Design of a minibinder against a Sophophora type I protein arginine methyltransferase

Target sequence: MLEELAKDDEKMDGNHTDANQIIKDRRRQEEHYFKLYGRIEIHEWLLKDSVRIKAYREAIQHNEFFRHKTVLDVGCGMGVLSMFAAKAGSKRVLAVEAATISEFAQQVVQDNEFGRVIQVIQGKVEDIELPDGIKKVDIIVCDWMGSCLFSGNMLESLLFARDKWLSATGHIYPDTAQLYLAAIKGRDQDLGFWHDVHGFDLSAIRRRCESKAVVEHVTGDQMMSRVCLVKSLDLYTEPRQSAKSRSLFELKVSRNGWVHGLVAYFDVGFSKSTQRISFSTSPSAPWTHWNQTVFYLETPLPVRAGECIKGVLTMKPSEDSIFDTEFDIFVNFDGREKSVTIHQSFVLSDPLTLC

Starting binder sequence: MSKKLAEILESLMDAILEDIATGEFEPSNDEWDAMVIVQQLMLEGAKAVVAFFSLSEEDAEEASSYDLEFSPEQLEALKIMRKLMKRYLKKKS

The site was a surface of beta strands, met by two helices of the 93-residue binder. Helix 1 lay against the target's Arg246, Ser247, Leu248, Val312 and Phe330. Helix 2 ran from the target's Lys310 and Gly311, past Leu248 and Glu250, to Leu229, Lys231 and Ser232. All structures were computed, and the binding outcomes were predictions drawn from them, not measurements. Each trial made replacements in the reference, the best design up to that point.

Trial 1. D14F+E18I+A21Y+D33E changed the binder's Asp14 and Glu18, both salt-bridged to the target's Arg246, along with Ala21, which touched Val312 and Phe330, and Asp33, which lay near Glu250. The set was predicted to be severely damaging. No reliable binding geometry emerged. Losing both charge partners of Arg246 may have contributed, as may the bulk of tyrosine.

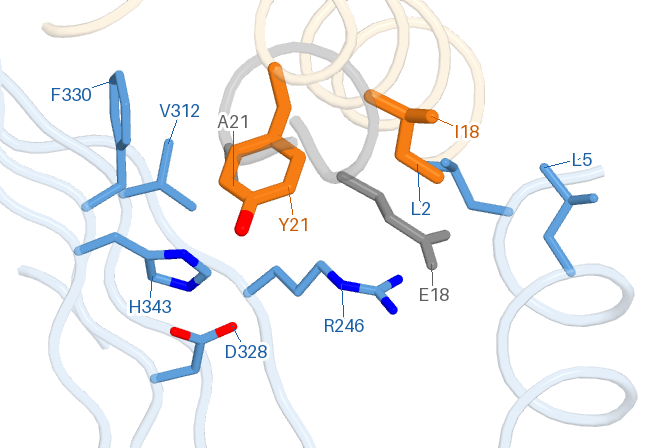
A21Y and E18I near the target's Arg246, Val312 and Phe330, with old side chains gray, new ones orange and target residues blue. Only one of the repeated predictions is pictured each time, with dashes for its possible hydrogen bonds; some don't hold up in repeat predictions, and the text doesn't count them.

Trial 2. In D14Q+I20L+N29Y+W32K, the binder gave up Asp14 at Arg246, Ile20 at Val312, the hydrogen bond from Asn29 to Lys310, and Trp32, which rested on Leu248, Lys310 and Gly311. The calculation strongly disfavored the variant and could not place it with confidence. A lysine beside the target's Lys310 was plausibly a poor substitute for an aromatic ring, though any of the four could have been responsible.

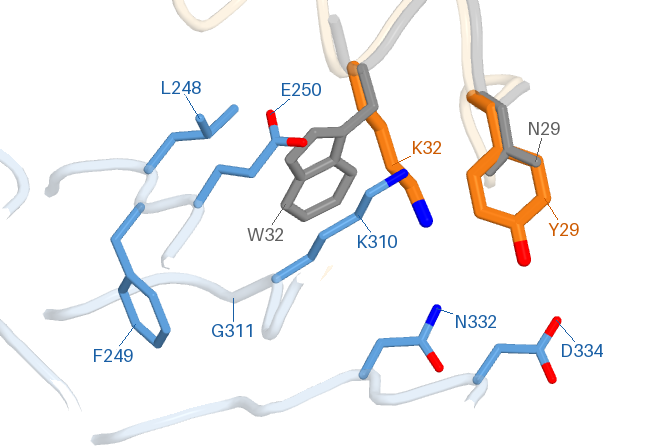
W32K and N29Y, overlaid on the earlier pose, near the target's Leu248, Glu250 and Lys310.

Trial 3. I20A+D33G shortened the binder's Ile20, which touched Val312, and removed the Asp33 side chain from beside the like-charged Glu250. Binding was predicted to be greatly impaired, and the pose was uncertain. Any relief of repulsion was perhaps outweighed by lost hydrophobic contact or by glycine's tendency to loosen a helix.

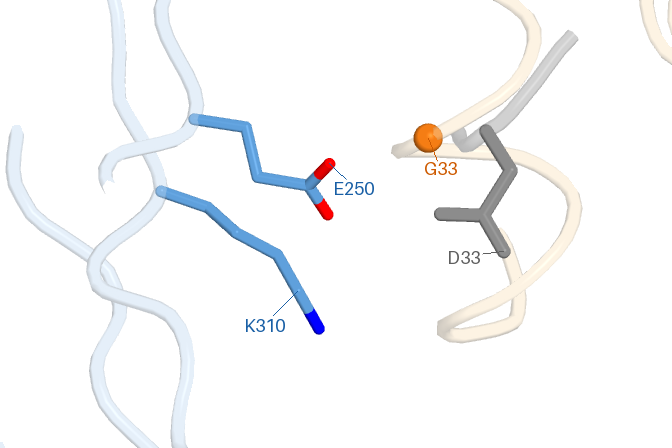
D33G beside the target's Glu250 and Lys310.

Trial 4. D14Q+L17H+I20A+A21V reworked helix 1, where Asp14 paired with the target's Arg246, Leu17 covered Arg246 through Leu248, Ile20 met Val312, and Ala21 met Val312 and Phe330. The modelled interaction became far weaker. With no dependable complex to inspect, the loss of a salt bridge could not be separated from the reshaping of the nonpolar face.

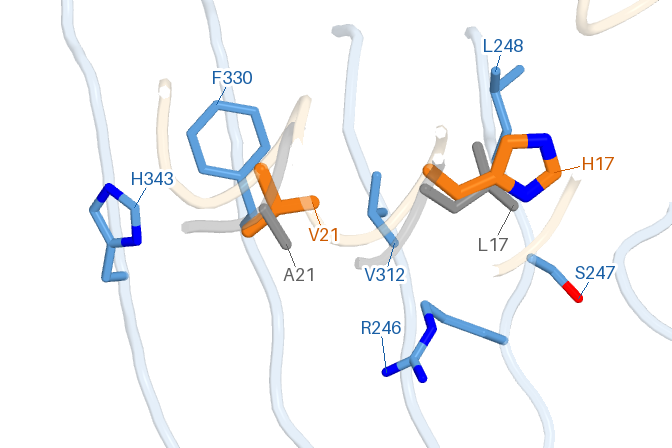
L17H and A21V, superimposed on the earlier pose, near the target's Arg246, Leu248, Val312 and Phe330.

Trial 5. L17D+E18W+N29E+D33G replaced the binder's Leu17 over Arg246 through Leu248, Glu18 at Arg246, Asn29 at Lys310 and Asp33 near Glu250. This was predicted to be highly damaging, and no convincing pose was found. One possible cost was putting a carboxylate, which prefers water, against the hydrophobic Leu248.

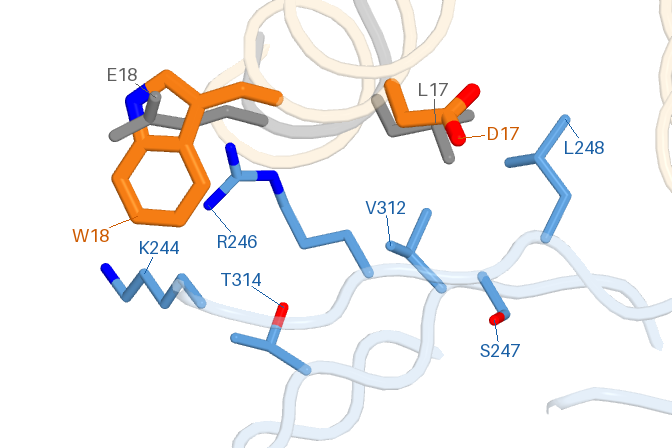
L17D and E18W near the target's Arg246, Ser247 and Leu248.

Trial 6. W32Q+D33E altered two neighbors on helix 2: Trp32, lying on the target's Leu248, Lys310 and Gly311, and Asp33, close to Glu250. The pair was heavily disfavored by the calculation. Gln32 still reached Leu248 and Lys310 but not Gly311, Glu33 only grazed Glu250, and the binder's Gln39 gained contact with Ser247. Glycine leaves the backbone exposed, and a flexible amide probably covered that flat patch less well than a ring.

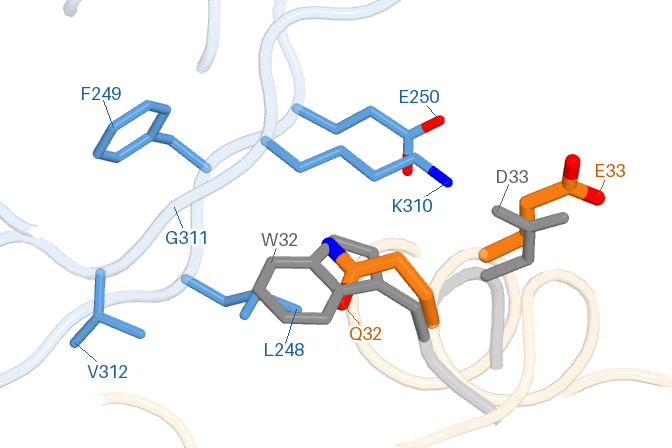
W32Q and D33E near the target's Leu248, Glu250, Lys310 and Gly311.

Trial 7. L17Q+E18M+A21R+Q39A changed the binder's Leu17 and Glu18, both touching Arg246, Ala21 at Val312 and Phe330, and Gln39, which hydrogen-bonded to the backbone of Leu248. Predicted binding fell sharply, leaving no trustworthy pose. The missing hydrogen bond and a long cation introduced near Arg246 were both plausible causes.

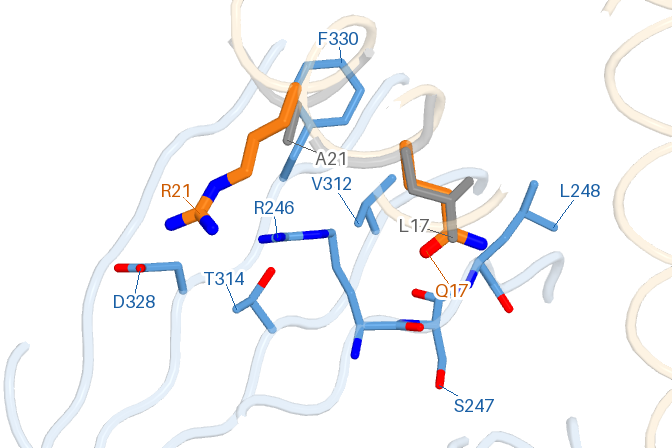
A21R and L17Q, overlaid on the earlier pose, near the target's Arg246, Val312 and Phe330.

Trial 8. L17A+W32F reduced two hydrophobic binder residues: Leu17, on the target's Arg246, Ser247 and Leu248, and Trp32, on Leu248, Lys310 and Gly311. The pair was predicted to improve binding, and the variant became the reference. Ala17 kept Arg246 and Leu248, while Phe32 kept all of tryptophan's partners. The binder's Asp33 gained a salt bridge to Lys310, and Gln39 reached Ser247. Smaller side chains that stayed nonpolar may have let the helices settle more snugly, but neither replacement was tested alone.

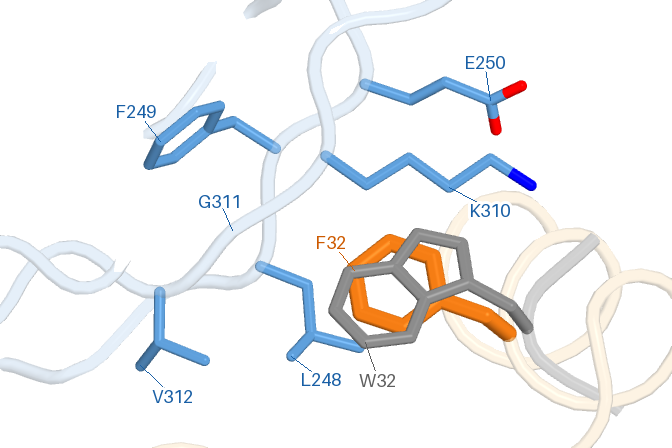
W32F against the target's Leu248, Lys310 and Gly311.

Trial 9. K4R+A15S+L43Q+S65T involved one interface residue, the binder's Leu43, which now touched Leu229 and Ser232; the other three had no steady target contact. The set was predicted to be tolerated, with essentially no change, and was not carried forward. Gln43 only brushed Leu229 through Ser232, while the binder's Ile20 gained contact with Phe330. Close packing at this end of the site seemed dispensable, unless that gain compensated.

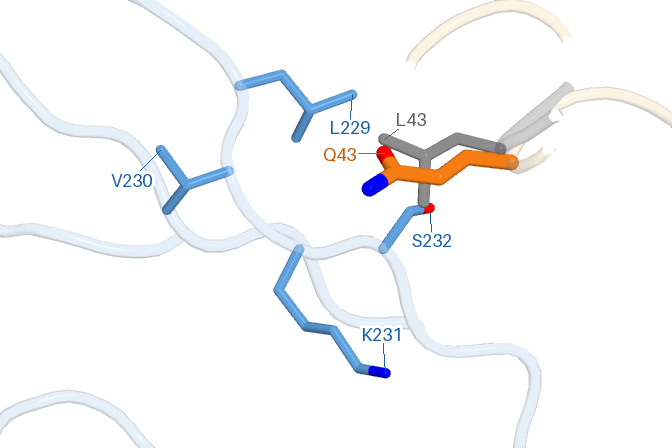
L43Q beside the target's Leu229, Val230, Lys231 and Ser232.

Trial 10. D14F+E18Y put aromatic rings in place of the binder's Asp14, salt-bridged to Arg246, and Glu18, which in this reference merely lay against it. The modelled interaction weakened greatly. Both rings touched Arg246, and Phe14 added contact with Ser245 and a backbone hydrogen bond to Arg246. The binder's Leu43 reached Lys231, but the salt bridge and the bond from Asn29 to Lys310 were gone. The added packing apparently could not stand in for those polar interactions.

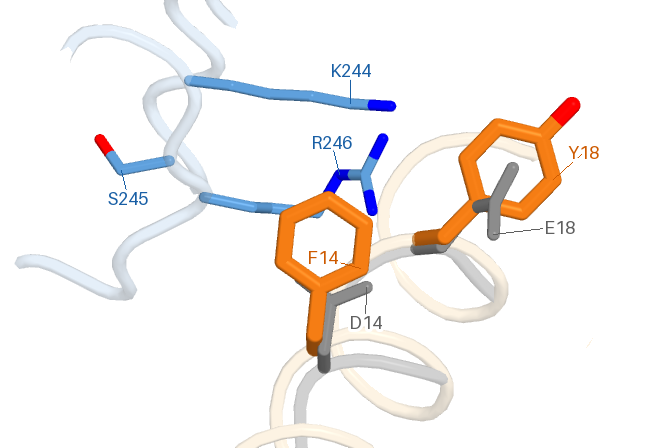
D14F and E18Y near the target's Lys244, Ser245 and Arg246.

Trial 11. A21Q+N29D+Q40G+L43D replaced the binder's Ala21 at Val312 and Phe330, Asn29 at Lys310, Gln40 at the fringe of Leu229, and Leu43 at Leu229 and Ser232. The calculation disfavored it by a wide margin. Yet Gln21 kept alanine's partners and hydrogen-bonded to Arg246, Thr314, His343 and the backbones of Val312 and Asp328. Asp29 formed a salt bridge with Lys310 and Ile20 reached Phe330, while positions 40 and 43 lost contact. The contacts did not readily explain so large a drop; burying a polar group or weakening helix 2 with glycine may have mattered.

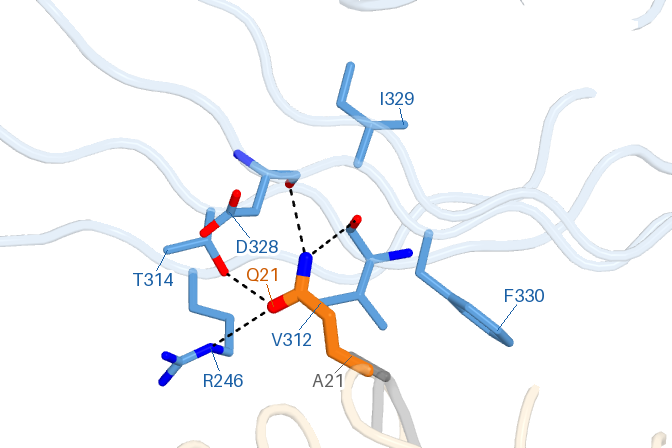
A21Q among the target's Arg246, Val312, Thr314, Asp328 and Phe330.

Trial 12. I20T+F32L changed the binder's Ile20, against Val312, and Phe32, against Leu248, Lys310 and Gly311. The pair was predicted to impair binding severely. No confident complex resulted. Threonine kept isoleucine's branching but added polarity, and leucine stayed hydrophobic but lacked a flat ring; either change could have spoiled the fit.

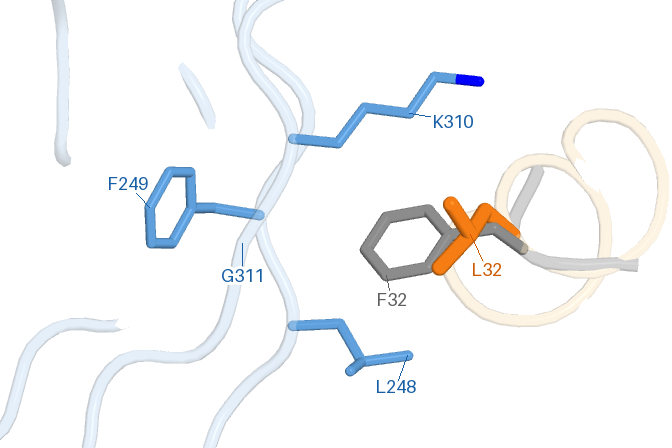
F32L, superimposed on the earlier pose, near the target's Leu248, Lys310 and Gly311.

Trial 13. L12V+E18K+D33S+R82Y changed the binder's Glu18, against Arg246, and Asp33, which paired with Lys310 but sat near Glu250. Leu12 and Arg82 had no steady target contact. The set was predicted to be advantageous and became the reference. Ser33 hydrogen-bonded to Glu250, Lys18 still lay against Arg246, and positions 12 and 82 stayed off the interface. The binder's Leu43 added Val230, Lys231 and a backbone hydrogen bond to Ser232. Trading repulsion for a hydrogen bond plausibly outweighed the lost salt bridge, although no variant isolated D33S.

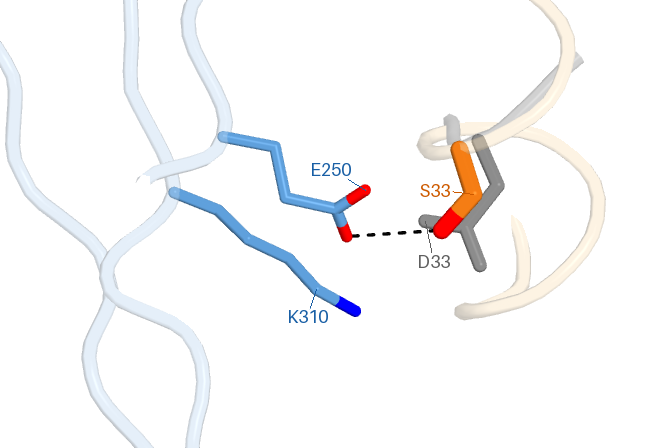
D33S beside the target's Glu250 and Lys310.

The best design came from trial 13 and carried L12V+L17A+E18K+W32F+D33S+R82Y. Its predicted binding was far better than that of the start, with a confidently modelled interface.

Final binder sequence: MSKKLAEILESVMDAIAKDIATGEFEPSNDEFSAMVIVQQLMLEGAKAVVAFFSLSEEDAEEASSYDLEFSPEQLEALKIMYKLMKRYLKKKS

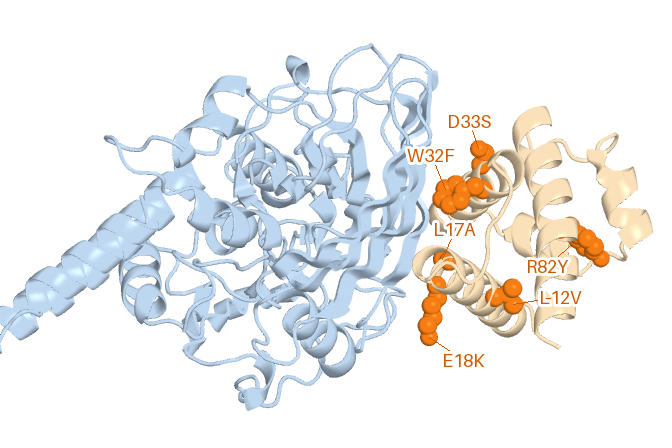
The whole final complex, with the target pale blue, the binder pale orange and side chains that differ from the start as orange spheres.

Because replacements always came in groups, the preferences at single positions remained inferences. On the binder's helix 1, the predictions favored Asp14 opposite the target's Arg246, whereas position 18 did not need to be acidic. They also favored small nonpolar residues at 17 and 21, with Ile20 covering Val312 and Phe330. On helix 2, they favored Asn29 bonded to Lys310, an aromatic ring at 32 over Leu248 and Gly311, and a small, neutral hydrogen-bonding residue at 33 facing Glu250. Met35 and Val36, never varied, supplied further packing on Leu248, and Gln39 bonded to its backbone. Leu43 appeared more forgiving, since a variant with glutamine there was tolerated.

The calculation disfavored every variant that removed Asp14, replaced Ile20, enlarged Ala21, made position 17 polar, took the ring from position 32 or put glycine into helix 2. Extra hydrogen bonds or aromatic contacts did not in themselves mean stronger predicted binding.